Student: The target is the ribonuclease P protein component from an unclassified Spiroplasma: MQKKFRLKKNYDFQRIINGKQKIHNNSFVIYYANNSLDHCRFGISVSKKNANAVNRNRIRRQIRSMLQKVWCLKNNNKDIIILVRAPYLKKEYSKNQNLLDILLKKIIK

The starting binder is an antibody Fv, with each chain numbered sequentially: VH: EVQLVESGGGLVQPGRSLKLSCLASGSNFKELTMKWIRQAPGKGLEWVASIYDGGSETYYADTVKGRFTISRDNARNTLYLQMTSLRSEDTALYYCAALRFSEDDPLSSFWGPGTVVTVSS VL: EIVLTQSPTTMAASPGEKVTLNCLASSSINFPTWYQQKSGASPKLWIYGASPLTSGVPNRFSGSGSGTSYSLAISSMEAEDVATYYCLHLSAGARYTFGAGTKLELK

The two are predicted to dock like this:
Amino acid sequence: MQKKFRLKKNYDFQRIINGKQKIHNNSFVIYYANNSLDHCRFGISVSKKNANAVNRNRIRRQIRSMLQKVWCLKNNNKDIIILVRAPYLKKEYSKNQNLLDILLKKIIK
Amino acid sequence: EVQLVESGGGLVQPGRSLKLSCLASGSNFKELTMKWIRQAPGKGLEWVASIYDGGSETYYADTVKGRFTISRDNARNTLYLQMTSLRSEDTALYYCAALRFSEDDPLSSFWGPGTVVTVSS
Amino acid sequence: EIVLTQSPTTMAASPGEKVTLNCLASSSINFPTWYQQKSGASPKLWIYGASPLTSGVPNRFSGSGSGTSYSLAISSMEAEDVATYYCLHLSAGARYTFGAGTKLELK
């Protein structure tokens, strides 16, 4: 995922989580807000409490792969923070991909 | 990881000024959201001021607005609180705190031990 | 501005007892957070975003709630859990809004 599609500044994270827009399911909690760019940006966070460094890196790579079609869409001007919940670790990639896709379809149209 | 040490506290008379400093050690000070939080003796925590990463935006509690100025020097890894027109109700332990969102933890928080400010005639 | 009301103000619990501390917000909040502060020490981030625990927090702690009502629970009280617990809200502009705290004591 290219750098321009990544959320990196703390004030962006705080702006988004202080907004009123939050959805979740068994594997994910997602905070989102509109931005003034011509594309979406994504932040992915996996807690040290849930997984070791090897598994956290694997999970982030998996989620970036799931996001690949979404970050290319025109007219989608959302900043999106994805927090990974512990039950993610107990599911296959395809199940988590479906769970993420369901939430993203509600945010990005 | 990130360590914070406050200094500059002391005993001052009402109406006087004092400048607090907070030295950060460790990496990436310029990427941290920095805060001053105070605690009066035997009381709860009270947020005083915040400055975002990069120093572009500042915010103040209503109780200090117009009297206190938060600033940062990223080259020196130092956070400041310039306090003016001090009042007895500003007496507290002043904490320097940092907030970080990261890929490894959605929220991390780092606090110094605090520096005591006493405003008394 | 959002006001956070914590209850009870003080609570005592015996070792092994279940503890529940409450935080009521004057309007809905999205990212409620809890800090633990032991006597003579700086506060520590304990729970963020209603329920996730900070690394190093024992699993006997849990967080729950939504909208305006949030709780911190300890499934089995231990002596090391003696502390004051603050709920807080991260407001726009990186502001913290703290509740007054609940002092948890050993009975």
């Amino acid at each position: 995922m290219q750098k321009k599609f990544r959320l990196k500044k703390n004030y962006d994270f705080q702006r988004i989580i202080n907004g009123k827009q939050k959805i979740h399911n068994n594997s994910f909690v997602i905070y989102y807000a509109n931005n003034s760019l011509d594309h979406c940006r994504f932040g992915i966070s996996v807690s040290k409490k849930n997984a070791n460094a090897v598994n956290r890196n694997r999970i982030r790579r998996q989620i970036r792969s799931m996001l690949q079609k979404v970050w290319c869409l025109k007219n989608n001007n959302k900043d999106i923070i994805i927090l990974v919940r512990a039950p993610y670790l107990k599911k296959e990639y395809s199940k988590n991909q479906n769970l993420l896709d369901i939430l993203l379809k509600k945010i990005i149209k | 990881e990130v360590q914070l040490v406050e200094s500059g506290g002391g005993l001052v008379q009402p109406g006087r000024s004092l400048k607090l400093s907070c030295l950060a050690s460790g990496s990436n000070f310029k990427e941290l959201t920095m805060k001053w939080i105070r605690q009066a003796p035997g009381k709860g925590l009270e947020w005083v001021a915040s400055i975002y990463d990069g120093g572009s935006e500042t915010y103040y509690a209503d109780t200090v607005k117009g009297r206190f100025t938060i600033s940062r020097d990223n080259a020196r890894n130092t956070l400041y609180l310039q306090m003016t027109s001090l009042r007895s109700e500003d007496t507290a332990l002043y904490y320097c705190a940092a907030l970080r969102f990261s890929e490894d933890d959605p929220l991390s928080s780092f606090w110094g031990p605090g520096t005591v400010v006493t405003v008394s005639s | 501005e959002i006001v956070l009301t914590q209850s009870p103000t003080t609570m005592a619990a015996s070792p092994g007892e279940k503890v529940t501390l409450n935080c009521l917000a004057s309007s809905s909040i999205n990212f409620p957070t809890w800090y633990q502060q032991k006597s003579g020490a700086s506060p520590k981030l304990w729970i963020y975003g209603a329920s996730p625990l900070t690394s190093g927090v024992p699993n006997r702690f849990s967080g729950s709630g939504s909208g305006t009502s949030y709780s911190l629970a300890i499934s089995s009280m231990e002596a090391e859990d003696v502390a004051t617990y603050y709920c807080l809200h991260l407001s726009a502009g990186a502001r913290y809004t703290f509740g007054a705290g609940t002092k948890l004591e050993l009975k």

Tutor: Every structure and change in binding here comes from prediction, not measurement.

Student: Does heavy D53W hurt binding?

Tutor: Yes, it is predicted to hurt. Heavy Asp53, in CDR-H2, hydrogen-bonds to the backbone of target Asn10 and Tyr11. Tryptophan gives up those bonds and lies against target Tyr11, while heavy Tyr52 loses its contact there, suggesting that the bulky ring crowds its neighbour. The starting design remains our reference, the best so far.

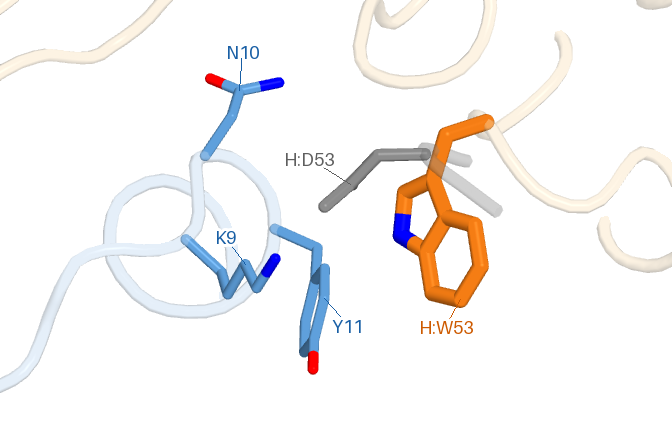
Heavy D53W, with the old side chain in gray, the new one in orange, and target Lys9, Asn10 and Tyr11 in blue. The close-ups each come from a single predicted structure, whose polar contacts are dashed; the text follows the consensus of the predictions, so the two can differ.

Student: Evaluate light P52F: better binder, worse binder, or equivalent?

Tutor: A better binder, by prediction. Light Pro52, in CDR-L2, has no lasting contact with the target, whereas phenylalanine reaches target Val29, Leu83, Val84 and Arg85. The ring probably helps by covering this largely hydrophobic patch, even though two hydrogen bonds disappear elsewhere. This design becomes the reference.

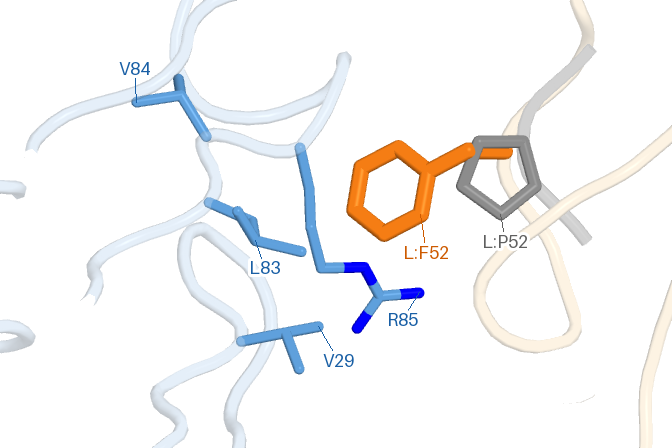
Light P52F with target Val29, Leu83, Val84 and Arg85.

Student: Pick the word for binding after light F31Y + F52L: stronger or weaker?

Tutor: Weaker, and the predicted drop is large. In CDR-L1, light Tyr31 keeps the phenylalanine's contacts with target Ile17 and Tyr31, but light Leu52 only grazes target Leu83. Uncovering that patch is a plausible cause, though the added hydroxyl could also cost something. Neither substitution is kept.

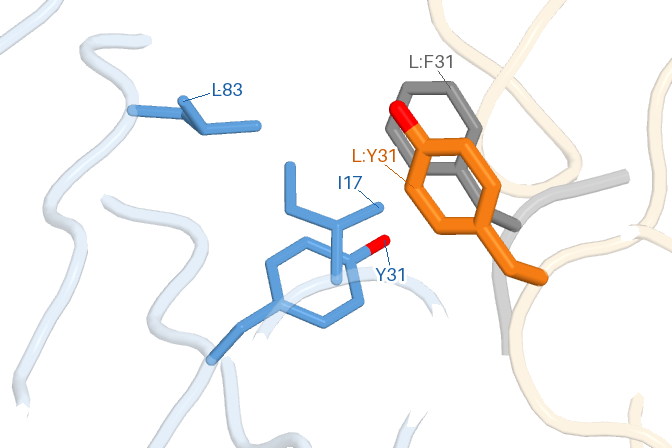
Light F31Y with target Ile17, Tyr31 and Leu83.

Student: After light L90I, does the binder attach better than before?

Tutor: No, it is expected to attach about as before. Light Leu90, in CDR-L3, rests against target Asn18, while isoleucine just brushes target Gln14 and Asn18. Contact between a greasy side chain and these polar residues seems to count for little. The reference stands.

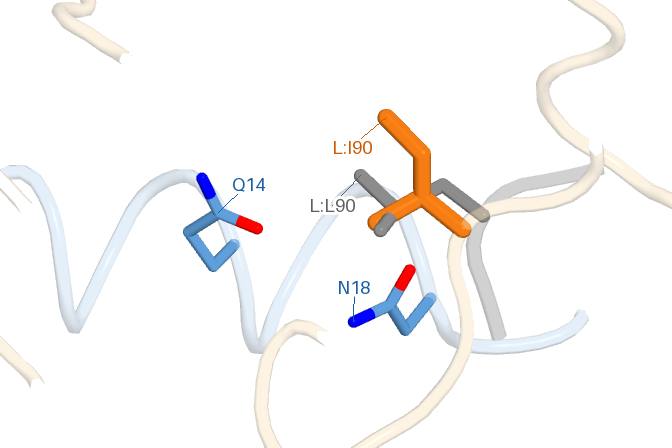
Light L90I with target Gln14 and Asn18.

Student: Should the heavy D53G design bind worse than the reference?

Tutor: No, its predicted binding is about the same. In the current reference, heavy Asp53 only skims target Asn10 and Tyr11, and glycine makes no stable contact. That suggests tryptophan's trouble comes more from its bulk than from losing the aspartate. Glycine is not carried forward.

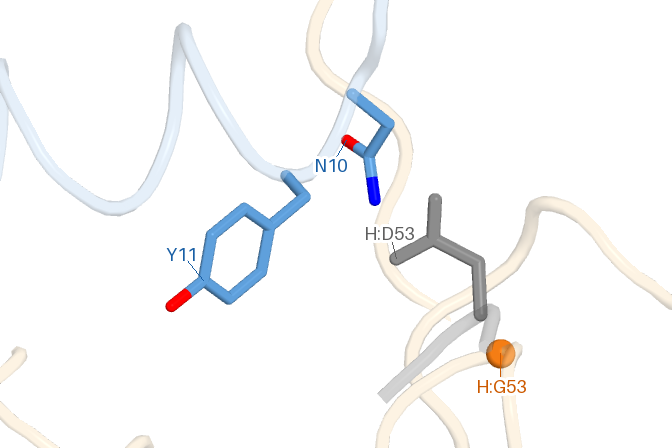
Heavy D53G with target Asn10 and Tyr11.

Student: Could heavy D53G + light L90F weaken the interaction?

Tutor: Unlikely; the modelled binding stays similar. Heavy Gly53 again has no steady partner, and light Phe90 meets target Asn18 more faintly than leucine does. Since the glycine alone is neutral, the phenylalanine looks roughly neutral here too. The reference is unchanged.

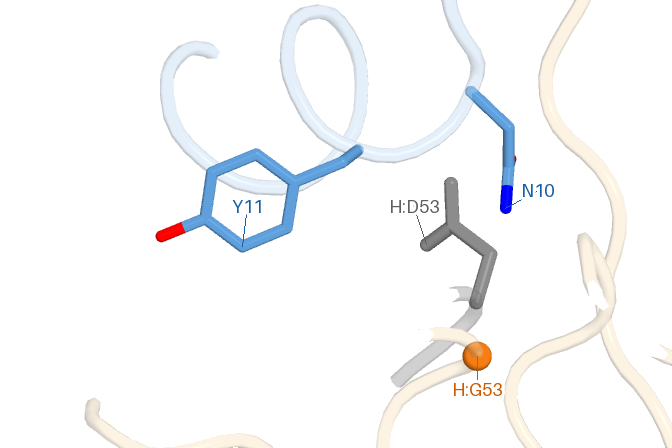
The heavy D53G substitution beside target Asn10 and Tyr11.

Student: Does light L53R + A94L hurt binding?

Tutor: Yes, it is predicted to hurt badly. Light Leu53, in CDR-L2, lies against target Lys49. Arginine keeps that contact but brings a positive charge close to the lysine's own. In CDR-L3, light Leu94 loses alanine's faint touch on target Asn18. Repulsion is the likelier explanation, although the pair doesn't separate the two effects. Both are dropped.

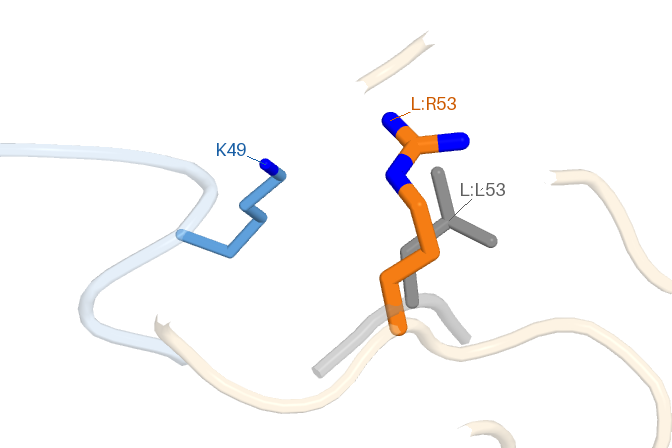
Light L53R with target Lys49.

Student: Is the heavy F101V design a better binder, a worse one, or equivalent?

Tutor: Equivalent, as computed. Heavy Phe101, in CDR-H3, contacts target Phe13, Gln14 and Ile17, and its backbone hydrogen-bonds to target Asn10. The smaller valine sits against just target Asn10 and Phe13. Other contacts shift and may compensate: heavy Asp53 and Leu99 gain hydrogen bonds to target Asn10, and heavy Pro106 reaches target Phe13. The reference keeps phenylalanine.

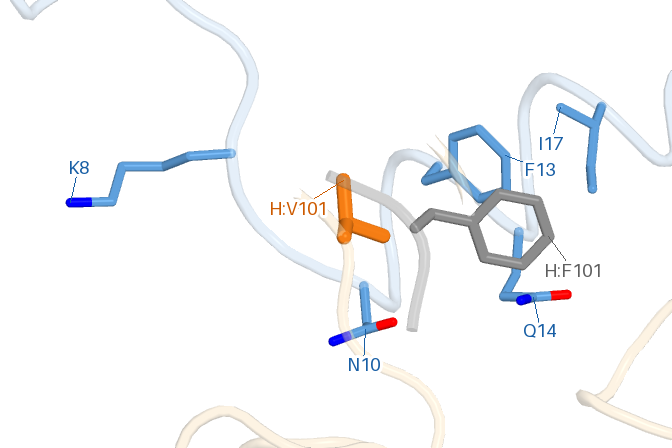
Heavy F101V with target Lys8, Asn10, Phe13, Gln14 and Ile17.

Student: Stronger or weaker with light P32H + F52P?

Tutor: Much weaker, in the prediction. Light position 32, in CDR-L1, has no steady target contact as either residue. Restoring light Pro52 abandons target Val29, Leu83, Val84 and Arg85, undoing the earlier gain. That probably explains part of the drop, and histidine may add to it by altering its loop. Neither is kept.

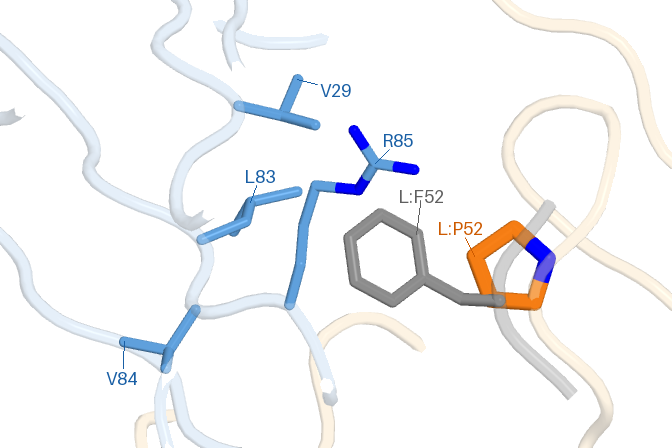
Light F52P with target Val29, Leu83, Val84 and Arg85.

Student: Does the binder attach better after heavy T33I?

Tutor: No, it is modelled to attach much as before. Heavy Thr33, in CDR-H1, hydrogen-bonds to target Asn10 and leans on target Gln14. Isoleucine has no hydroxyl and keeps only the second contact, so that hydrogen bond appears dispensable. Threonine stays.

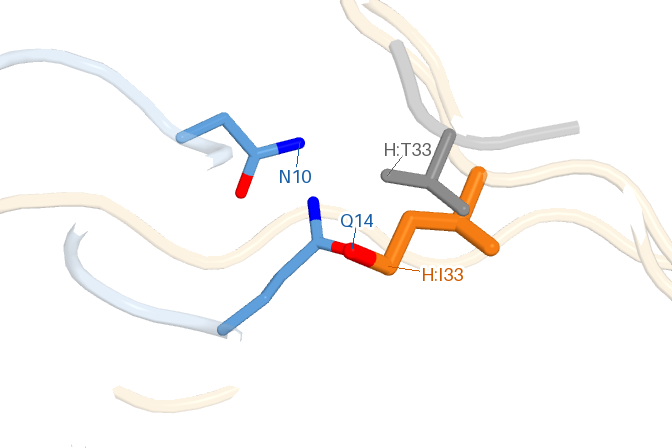
Heavy T33I with target Asn10 and Gln14.

Student: Should light S55D leave the binder worse than the reference?

Tutor: No, binding is expected to be about level. Light Ser55, in CDR-L2, is just within reach of target Lys48 and Lys49. Aspartate settles against target Lys48, but no salt bridge appears despite the opposite charges. Heavy Asp105 also loses its hydrogen bonds to target Ser47 and Lys48, perhaps cancelling any benefit. The reference holds.

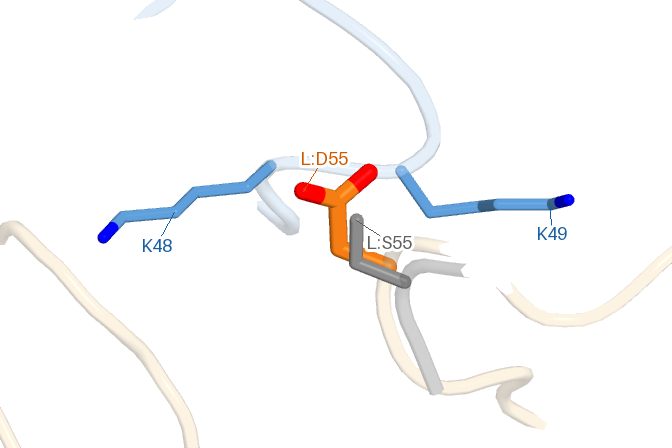
Light S55D with target Lys48 and Lys49.

Student: Could heavy D105E weaken the interaction?

Tutor: Unlikely; it is predicted to strengthen it. Heavy Asp105, in CDR-H3, hydrogen-bonds to target Ser47 and to the backbone of target Lys48, and also rests against that lysine. Glutamate, with the same charge and one more carbon, keeps only the bond to the serine. Elsewhere, heavy Asp53 and light Ser91 regain hydrogen bonds, and heavy Phe101 trades target Gln14 and Ile17 for Ser45. These contacts don't clearly explain the gain. This is the new reference, carrying light P52F too.

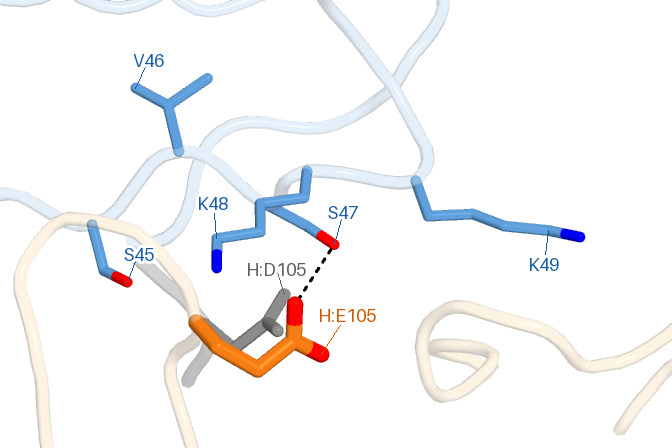
Heavy D105E with target Ser45, Val46, Ser47, Lys48 and Lys49.

Student: Does heavy L99Y + light F31L hurt binding?

Tutor: Yes, predicted binding falls. Heavy position 99, in CDR-H3, hardly meets the target as either residue. Light Phe31 spans target Phe13, Ile17 and Tyr31, but leucine retains only the isoleucine. Losing two aromatic partners may be the cause, though heavy Tyr99 cannot be ruled out. Both are set aside.

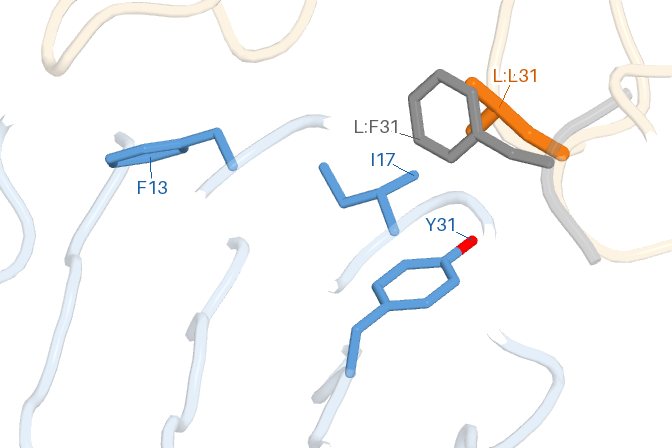
Light F31L with target Phe13, Ile17 and Tyr31.

Student: Evaluate light S91G: better, worse, or equivalent?

Tutor: Equivalent, by prediction. Light Ser91, in CDR-L3, hydrogen-bonds through its backbone to target Asn18, which glycine merely brushes. That bond comes and goes among the designs, so it probably contributes little. Serine stays.

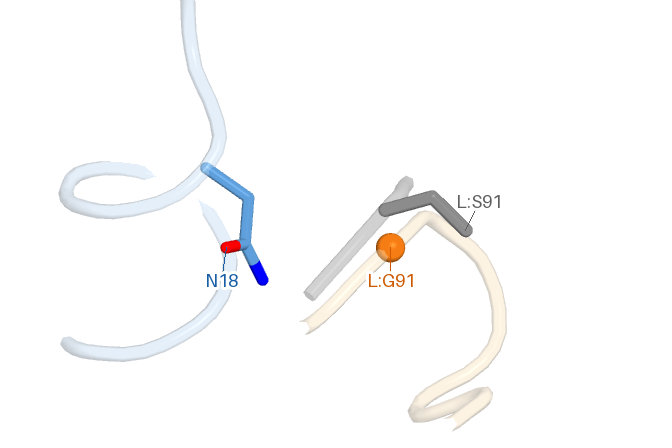
Light S91G with target Asn18.

Student: Which word fits heavy P106F + light L90F: stronger or weaker?

Tutor: Stronger, as modelled. Heavy Pro106, in CDR-H3, sits on target Ser45, Ser47 and Leu83. Phenylalanine reaches target Phe13, Ile17, Ser45, Ile81 and Leu83, and adds a backbone hydrogen bond to target Ser45. Light Phe90 firms up leucine's faint contact with target Ile17, and heavy Phe101 returns to target Gln14 and Ile17.

Fuller burial of this hydrophobic surface probably drives the gain. Light L90F looks neutral in the earlier pair, which points toward heavy Phe106, but that substitution never appears alone and the two may cooperate. Both join the reference.

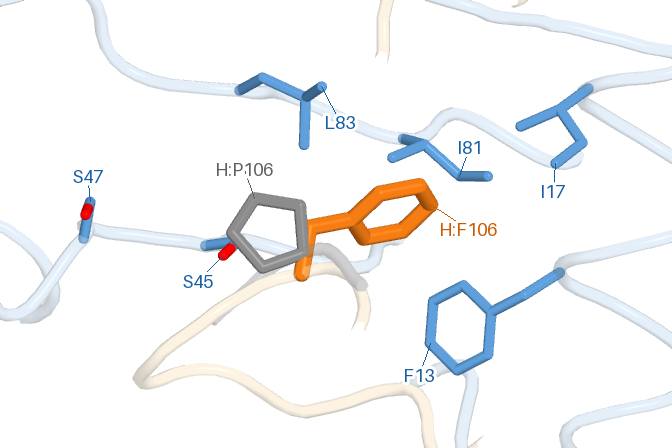
Heavy P106F with target Phe13, Ile17, Ser45, Ser47, Ile81 and Leu83.

Student: Which design is best overall?

Tutor: The one carrying heavy D105E + P106F and light P52F + L90F. It has a confidently modelled interface and is predicted to bind far better than the start: VH: EVQLVESGGGLVQPGRSLKLSCLASGSNFKELTMKWIRQAPGKGLEWVASIYDGGSETYYADTVKGRFTISRDNARNTLYLQMTSLRSEDTALYYCAALRFSEDEFLSSFWGPGTVVTVSS VL: EIVLTQSPTTMAASPGEKVTLNCLASSSINFPTWYQQKSGASPKLWIYGASFLTSGVPNRFSGSGSGTSYSLAISSMEAEDVATYYCLHFSAGARYTFGAGTKLELK

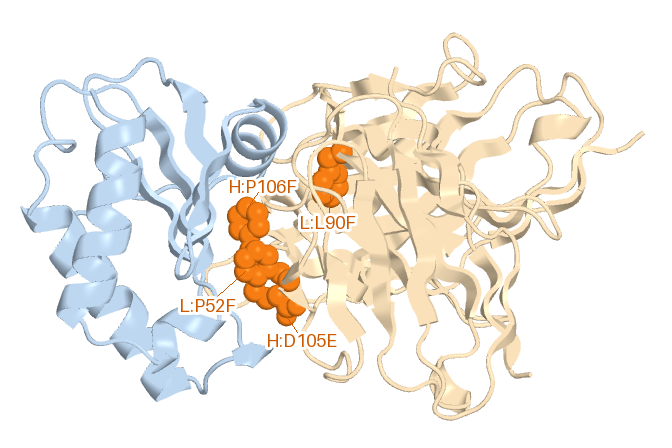
The whole final complex, with the target pale blue, the binder pale orange, and side chains that differ from the start as orange spheres.

Student: So what does this target want from a binder?

Tutor: The predictions favor aromatic rings on its hydrophobic surface. Light Phe52, over target Val29, Leu83 and Arg85, has the clearest support. Heavy Phe106 covers target Phe13, Ile17, Ile81 and Leu83, with light Phe31 and Phe90 also meeting that isoleucine.

They also favor an acidic CDR-H3 beside the target's basic residues. Heavy Glu103 forms salt bridges with target Arg60 and Arg64, and heavy Asp104 with target Arg56 and Arg60, though neither is ever varied. At heavy 105, glutamate is preferred to aspartate. Heavy 33 and 101 and light 55 and 91 tolerate the substitutions tried, without benefit.

The predictions argue against tryptophan at heavy 53. Less certainly, since the evidence comes from paired substitutions, they also argue against a positive charge at light 53 next to target Lys49, and against replacing light Phe31 or shrinking light Phe52 to leucine.